The target is a glyoxalase/bleomycin resistance protein/dioxygenase superfamily protein from Pseudomonadota.

Target sequence: MRLDHINISAPIDLLLEVRDFYCSVLGLREGHRPDFARSGFWLYADDQPLVHLVESNVHFESDSPHYLDHVAFRTENLNAVVDKLESLGVSYTKTHVPGGTMRQVFFRDPAGTGIEVNSNQ

Starting antibody Fv, with heavy (HC) and light (LC) chains each numbered sequentially: VH: EVQLVQSGAEVKEPGSSVKVSCKASGGIFDLFPISWVRQAPGQGLEWMGVIIVSDGRTNYAQKFQGRVTITADESTTTVYMELSSLRSDDTALYYCARKGPIVWIGDKPYRKPDPWGQGTLVTVSS VL: AIRMTQSPSSLSASVGDRVTITCRASQSIGRQLNWYQQKPGKAPKVLIYGASKLQSGVPSRFSGSGSGTDFTLTISRLQPEDFATYYCQQSSSLSYSFGGGTKVEIK

Here is the predicted structure of the unmutated complex.
């Protein structure tokens, strides 16, 4: 069993902002997506479509935390992520995993999804 | 910090076209949408359309459908607005503006302020 | 499209007065509202973003409040440089929607 992808569903205007955020901050790339009935985007790391975006008019923002708190991505260049966040004025928290060398950065995407980016470096 | 610098004032005859430029500097060019807004003398602000610079997608206000074309050139970090079939009521100041990002501070979303260009006066002689 | 209704369309006030301008959105926009000040011959200047956040360099006599559909801009002690036209703008979607403007004039 391995994680294949995550899916984010939002109205089209917000979905476009989410796409551009993930591409800029996480270095993902828009790529091939099958012709589904609903509009959307697949965002790739190398050959893997890790993030699926789907247009939806029935998903709404919430001010309350969800039980799914965040999703985490591994990078070899955490400083590049931090530089992008700073250039965008996005608030983030730096921390590290206790008892190890893994550094972590926590922030939110434009839809409010919690994101962790981490590095062993 | 993004700066938007627009092309200079133009005087045009009715029936002609105008192409106004908006050069972006000091930031990531293709990350955020760029809109065009105009203001006729003594009037309010009127949105004309937007380009999603990252993929070239556009959306135009219904009033300008068929007359306006917005394009982007990544090599020069410049967005263009072309308005065709000019008439005297197209005399206005034309502005470009970049949509600010949504950021989360604590639990709350905020849209950061949009930077605006200085404006380009287009005068259509009557 | 989100319609923005701004009132009043104009008002007359004296230096030192408290001025209140309102803006209503046709649907909820959360806190995604900007207030602009525009003086003749100048580009609009952002005063307040996110309904209540002051832009850097904006005097504290300006304040904004509201969320959802109803929003207010307040100038607590009007100064001579505050005579201008004010616009609200929803920032919730990629298409812009502006209020009709409020011209603040010297009484």
């Amino acid at each position: 069993m391995r994680l294949d992808h995550i899916n984010i569903s939002a109205p089209i205007d917000l979905l476009l902002e989410v796409r551009d955020f993930y591409c800029s901050v996480l270095g993902l790339r828009e790529g091939h997506r099958p012709d589904f009935a609903r509009s959307g985007f697949w965002l790739y790391a190398d050959d893997q479509p890790l993030v699926h975006l789907v247009e939806s008019n029935v998903h709404f923002e919430s001010d309350s935390p969800h039980y799914l708190d965040h999703v985490a991505f591994r990078t070899e260049n955490l400083n590049a992520v931090v530089d992008k966040l700073e250039s965008l004025g996005v608030s983030y928290t730096k921390t590290h995993v206790p008892g190890g060398t893994m550094r972590q950065v926590f922030f939110r995407d434009p839809a409010g999804t919690g994101i962790e980016v981490n590095s062993n470096q | 910090e993004v700066q938007l610098v627009q092309s200079g004032a133009e005087v045009k005859e009715p029936g002609s076209s105008v192409k106004v430029s908006c050069k972006a500097s000091g930031g990531i060019f293709d990350l955020f949408p760029i809109s065009w807004v105009r203001q006729a003398p003594g009037q309010g602000l009127e949105w004309m359309g937007v380009i999603i610079v990252s993929d070239g997608r556009t959306n135009y206000a219904q009033k300008f459908q068929g007359r306006v074309t917005i394009t982007a050139d990544e090599s020069t970090t410049t967005v263009y607005m072309e308005l065709s079939s000019l008439r005297s009521d197209d005399t206005a100041l034309y502005y470009c503006a970049r949509k600010g990002p949504i950021v989360w501070i604590g639990d709350k979303p905020y849209r950061k302020p949009d930077p605006w260009g200085q404006g380009t006066l287009v005068t259509v002689s009557s | 499209a989100i319609r923005m209704t701004q009132s009043p369309s104009s008002l007359s006030a004296s230096v030192g007065d408290r001025v209140t301008i309102t803006c209503r959105a046709s649907q909820s926009i959360g806190r995604q509202l900007n207030w602009y000040q525009q003086k003749p011959g100048k580009a609009p200047k952002v005063l307040i973003y996110g309904a209540s956040k002051l832009q850097s360099g904006v005097p504290s006599r300006f304040s904004g409040s509201g969320s959802g559909t109803d929003f207010t801009l307040t100038i607590s002690r009007l100064q001579p440089e505050d005579f201008a036209t004010y616009y609200c703008q929803q920032s919730s979607s990629l298409s812009y929607s502006f209020g009709g403007g409020t011209k603040v004039e010297i009484k």

All structures and effects on binding described here come from computation, not experiment.

Carrying HC D107->N, the binder is predicted to bind better than the starting design. In CDR-H3, the aspartate forms a salt bridge with target R108, a strand residue. The asparagine hydrogen-bonds to the same arginine and also packs against target P65, while LC L94 picks up target E17. A neutral amide may suit this spot because it still serves the arginine without bringing a negative charge near target D63. This mutant becomes the incumbent.

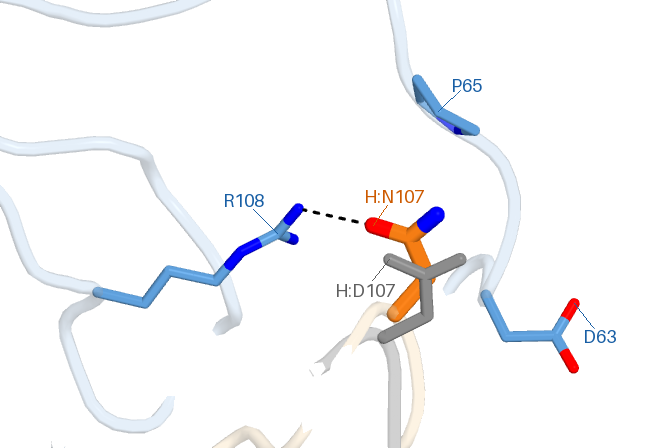
HC D107->N near target D63, P65 and R108, with the old side chain in gray, the new one in orange and target residues in blue. These views use one predicted model apiece and draw its polar contacts as dashes; a bond that most other predictions lack is treated as absent in the text.

Should HC P33->R + HC G106->R be made, predicted recognition of the target will improve. HC P33, in CDR-H1, has no stable contact, but the arginine reaches an acidic target helix, forming a salt bridge with D20, packing against E17 and hydrogen-bonding to the L16 backbone. HC R106, in CDR-H3, finds no lasting partner. HC I28 gains target S87, though a few contacts lapse, including HC N107 with target P65. HC R33 looks like the source of the gain, but it is not tested alone. Both changes are kept.

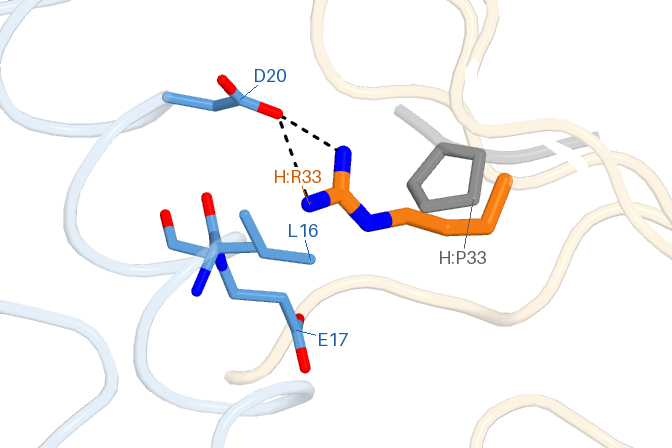
HC P33->R with target L16, E17 and D20.

One would expect the HC I28->T + HC D55->S mutant to bind far more weakly than the incumbent. No reliable pose emerges, so only the old contacts can be read. HC I28, in CDR-H1, lies against helical target residues K84, S87 and L88, and HC D55, in CDR-H2, pairs with target R19. The mutant gives up both hydrophobic surface and a complementary charge, and either could be responsible. The incumbent stands.

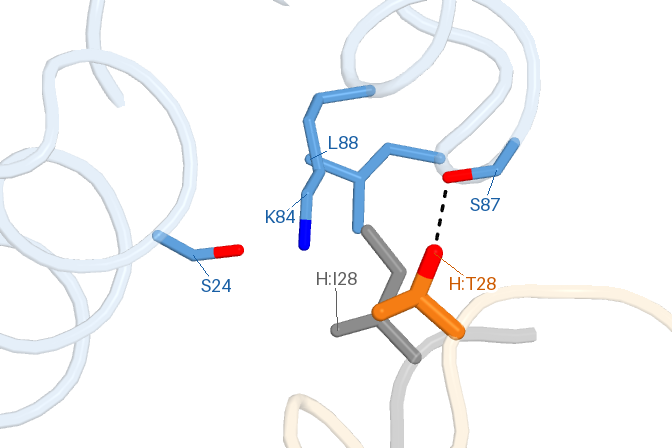
HC I28->T with target S24, K84, S87 and L88.

In the presence of HC R111->H + LC L94->W, modelled binding appears diminished. The CDR-H3 arginine forms a salt bridge with target E17, which the shorter, mostly neutral histidine only grazes. In CDR-L3, tryptophan keeps the leucine's packing and backbone hydrogen bond with target D13. The broken bridge is the likelier cause, and new packing of HC I102 on target E17 does not make up the loss. Neither change is kept.

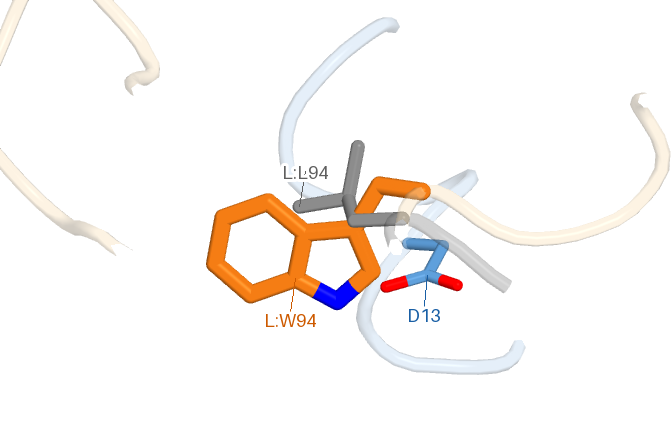
LC L94->W with target D13.

My read on HC W104->F is probably no real difference in predicted affinity. This CDR-H3 tryptophan packs against target R108, A111 and G112 and hydrogen-bonds to the backbone of target D109 and P110. Phenylalanine cannot make those bonds, yet it still covers target R108, P110 and G112. Aromatic packing therefore seems to matter more here than the indole's hydrogen bonding. The incumbent keeps its tryptophan.

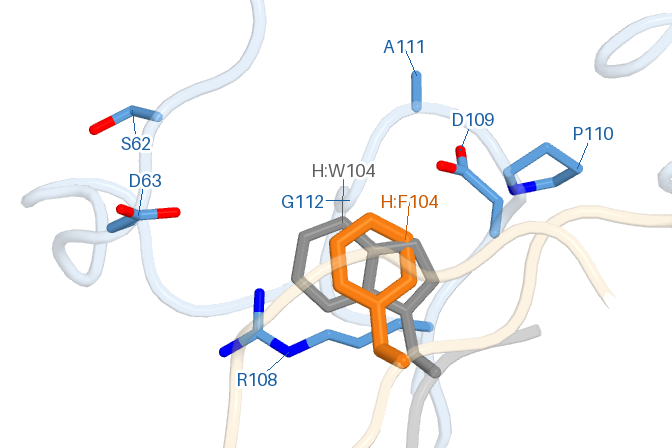
HC W104->F with target D63 and the stretch from R108 to G112.

Grafting HC I28->W + HC L31->Y + HC R111->F onto the incumbent loosens its predicted grip. Tryptophan retains only target K84 of the isoleucine's partners. In CDR-H1, the tyrosine still touches target D20 and L88 but trades S24 for F21. Phenylalanine abandons the salt bridge to target E17, although HC I102 now contacts that residue. Losing HC R111 again accompanies a setback, but poorer packing at HC 28 could also contribute. The mutant is dropped.

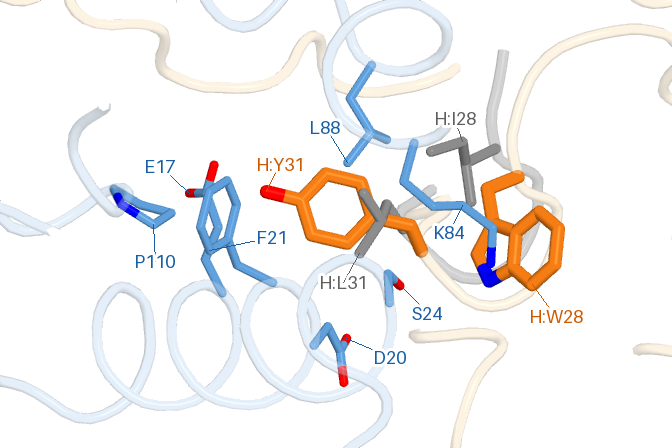
HC L31->Y + HC I28->W with target residues including D20, F21, S24, K84 and L88.

Carrying LC L94->G, the binder is computed to bind worse than the incumbent. The backbone hydrogen bond to target D13 survives, but the packing against it goes with the side chain. This single change suggests that the leucine's bulk is useful, though glycine may also make CDR-L3 more flexible. Leucine stays.

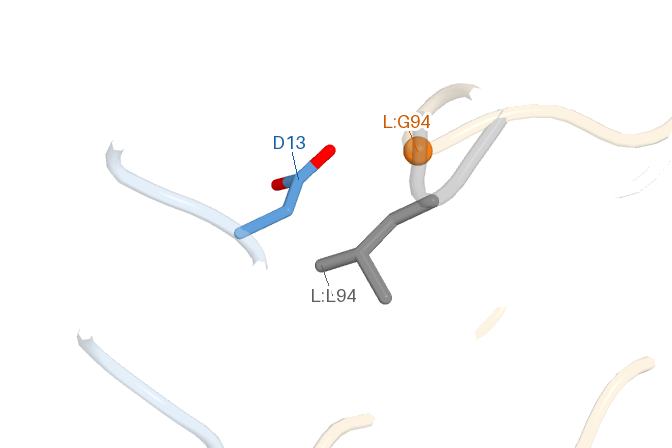
LC L94->G with target D13.

Should HC I102->L be made, recognition is predicted to continue essentially unaltered. Both isomers pack from CDR-H3 against P110 in a target loop. The leucine adds a backbone hydrogen bond to target E17, while HC R33 stops packing on that glutamate. Branching seems to matter little for covering the proline, and the change is not adopted.

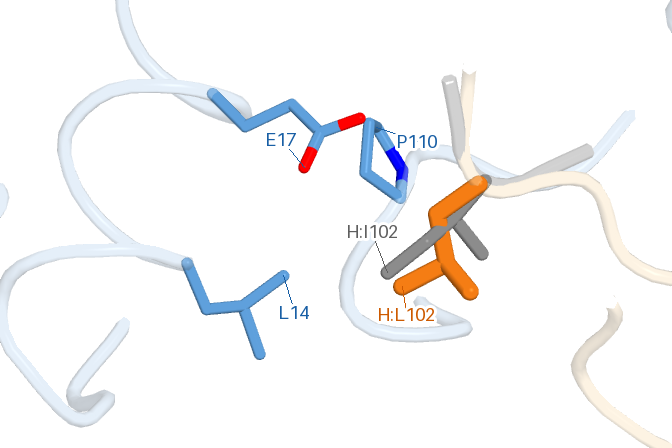
HC I102->L with target L14, E17 and P110.

One would expect the HC P101->R + HC I102->F mutant to bind about as tightly as the incumbent. Where the CDR-H3 proline only skims target E17, arginine packs against target E17 and L88 and hydrogen-bonds to the latter's backbone. Phenylalanine keeps target P110 and adds E17. Meanwhile, HC R33 switches its salt bridge from target D20 to D13, and HC R57 leaves target L16. The gains and losses may simply cancel, and the incumbent remains.

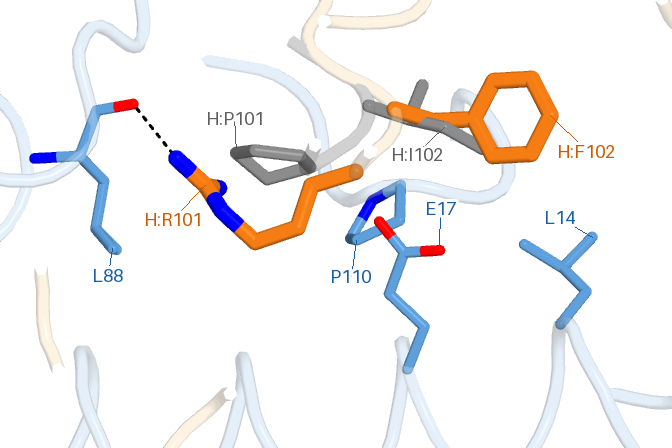
HC P101->R + HC I102->F with target L14, E17, L88 and P110.

In the presence of HC D30->S, computed binding appears unaffected. The CDR-H1 aspartate hardly reaches target D20, and serine makes no persistent contact. Removing an acid near an acidic helix might seem helpful, but this one is probably too peripheral to matter. The aspartate stays.

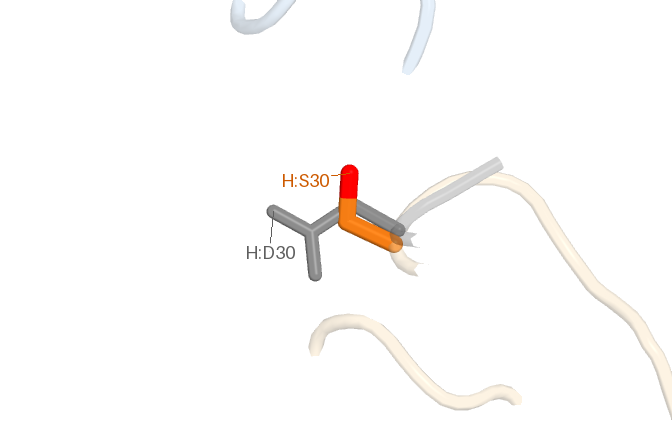
HC D30->S, with no target residue close enough to be drawn.

For HC R57->I + HC G100->H + LC S93->K, my read is probably little change in predicted affinity. In CDR-H2, isoleucine removes a positive charge near target R19 but also loses the packing on target L16. The CDR-H3 histidine, like the glycine, scarcely meets target E17. In CDR-L3, lysine makes a new salt bridge to target E55, and HC R33 gains one to target D13. Against that, CDR-H1 loses some packing on target S87 and L88, and HC D55 approaches the like charge of target E30. This looks like an even trade, and nothing is carried forward.

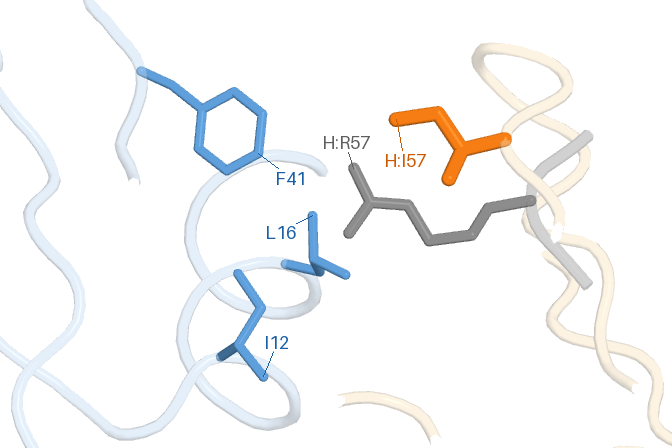
HC R57->I with target I12, L16 and F41.

Grafting HC P109->R onto the incumbent improves its modelled grip. The CDR-H3 proline just brushes target D63, whereas arginine packs along target E61 and forms a salt bridge with it. HC I102 also gains target E17, and HC W104 makes a backbone hydrogen bond with target S91. A long, positive side chain plausibly suits this acidic loop, and here the gain belongs to a single change. This is the new incumbent.

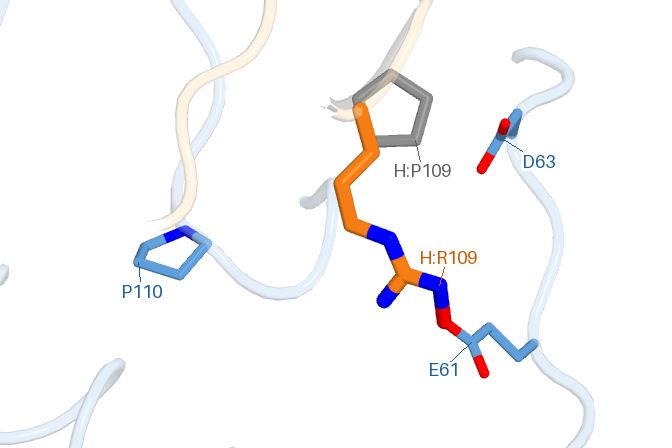
HC P109->R with target E61, D63 and P110.

Carrying HC L31->V + HC K99->R + HC I102->L, the binder is predicted to bind better than the incumbent. Valine keeps target D20 but gives up S24 and L88, and leucine keeps target P110 but loses E17. Neither lysine nor arginine at HC 99, in CDR-H3, holds onto the target. Elsewhere, HC N107 regains target P65 and HC R109 hydrogen-bonds to the target P110 backbone, while HC W104 and HC K112 lose hydrogen bonds. The contacts do not readily explain the gain. HC I102->L was neutral alone on an earlier background, and no single change can be credited. All three are kept.

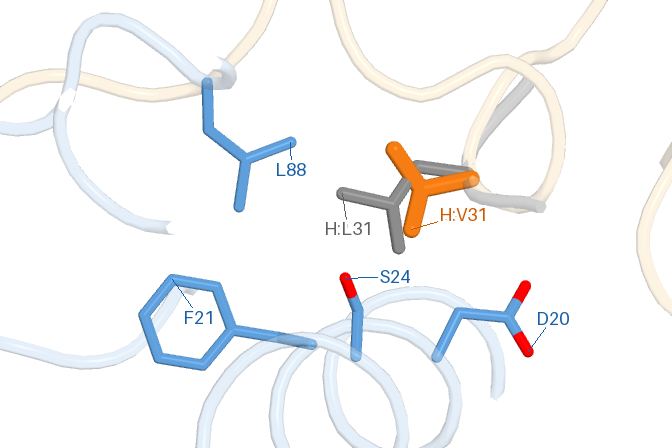
HC L31->V with target D20, F21, S24 and L88.

Should HC R33->D be made, predicted recognition will deteriorate sharply. The mutant cannot be placed on the target with confidence. Despite lying near target R19, the arginine bridges to target D20 and hydrogen-bonds to the target L16 backbone. Aspartate can do neither, and it would probably be repelled by target E17 and D20. The incumbent is unchanged.

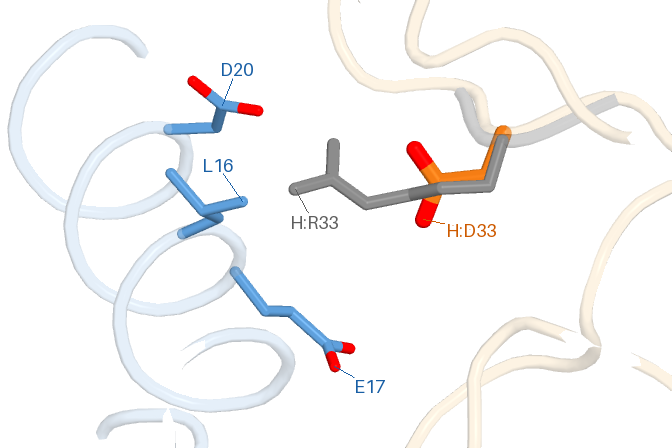
HC R33->D laid onto the earlier design's pose, with target L16, E17 and D20.

One would expect the HC D55->N + LC L94->F mutant to bind much more weakly than the incumbent. Asparagine loses the salt bridge to target R19, and neighbouring HC S54 loses its hydrogen bond to that arginine. Phenylalanine makes only glancing contact with target D13 and L16. HC I28 also slips off target L88, and HC R33 gains a bridge to target E17 but releases the L16 backbone. Both mutants lacking HC D55 fare very poorly, which points to its charge, although each carries a second change. This one is discarded.

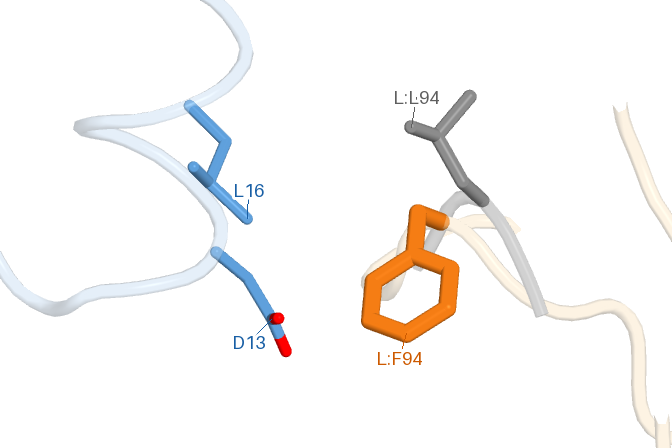
LC L94->F with target D13 and L16, the old binder laid onto the new pose.

In the presence of HC R33->P + HC N107->D + HC R109->P, modelled binding appears greatly diminished. All three restore starting residues. Proline at HC 33 loses hold of the acidic helix, and proline at HC 109 packs against target E61 without the salt bridge or the hydrogen bonds to target D63 and P110. HC D107 recovers its bridge to target R108 but leaves P65. The result agrees with the earlier gains at these positions without ranking them, and the incumbent holds.

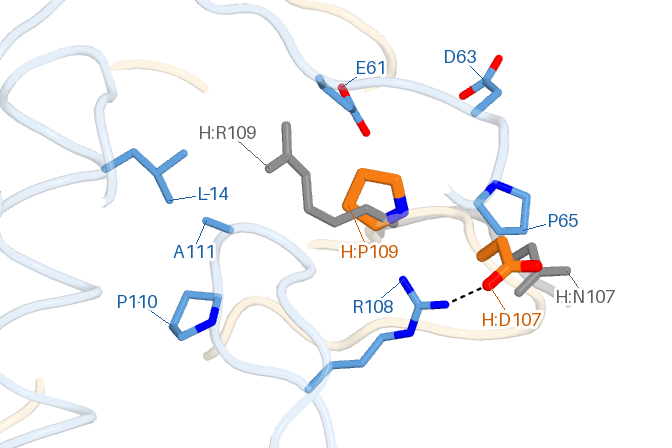
HC N107->D + HC R109->P with target residues including E61, D63, P65, R108 and P110.

The best design overall carries HC L31->V + HC P33->R + HC K99->R + HC I102->L + HC G106->R + HC D107->N + HC P109->R. It has a confidently modelled interface and is predicted to bind far better than the start.

Final sequence: VH: EVQLVQSGAEVKEPGSSVKVSCKASGGIFDVFRISWVRQAPGQGLEWMGVIIVSDGRTNYAQKFQGRVTITADESTTTVYMELSSLRSDDTALYYCARRGPLVWIRNKRYRKPDPWGQGTLVTVSS VL: AIRMTQSPSSLSASVGDRVTITCRASQSIGRQLNWYQQKPGKAPKVLIYGASKLQSGVPSRFSGSGSGTDFTLTISRLQPEDFATYYCQQSSSLSYSFGGGTKVEIK

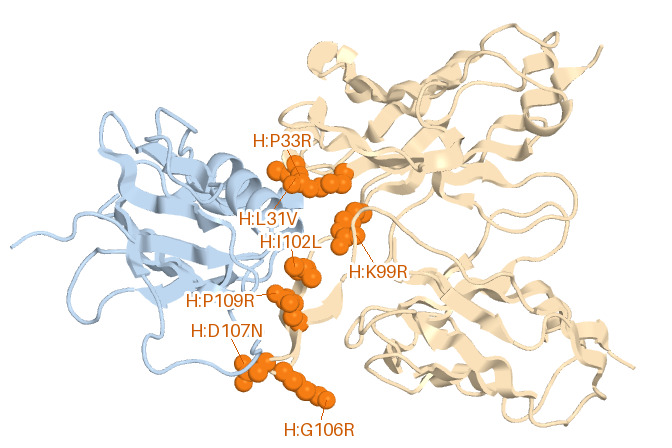
The final complex, with the target in pale blue, the binder in pale orange and side chains that differ from the start as orange spheres.

The predictions favor long, positive side chains that reach this target's acids: HC R33 at target D20, HC R109 at target E61 and, on less direct evidence, HC R111 at target E17. Target R19 appears to want the opposite charge, supplied by HC D55 with hydrogen bonding from HC S54. Near target P65 and R108, neutral asparagine at HC 107 is preferred to aspartate.

They also favor keeping the packing around these charges: an aromatic at HC 104 over target R108 and G112, a hydrophobic residue at HC 102 on target P110, isoleucine at HC 28 against target K84, S87 and L88, and leucine at LC 94 on target D13. The clearest things to avoid are an acid at HC 33 and glycine at LC 94. Neutralizing HC D55 or HC R111 and placing aromatics at HC 28 or LC 94 also look unfavorable, though these were tried only in combination. An added contact need not improve predicted binding when it comes at the cost of another.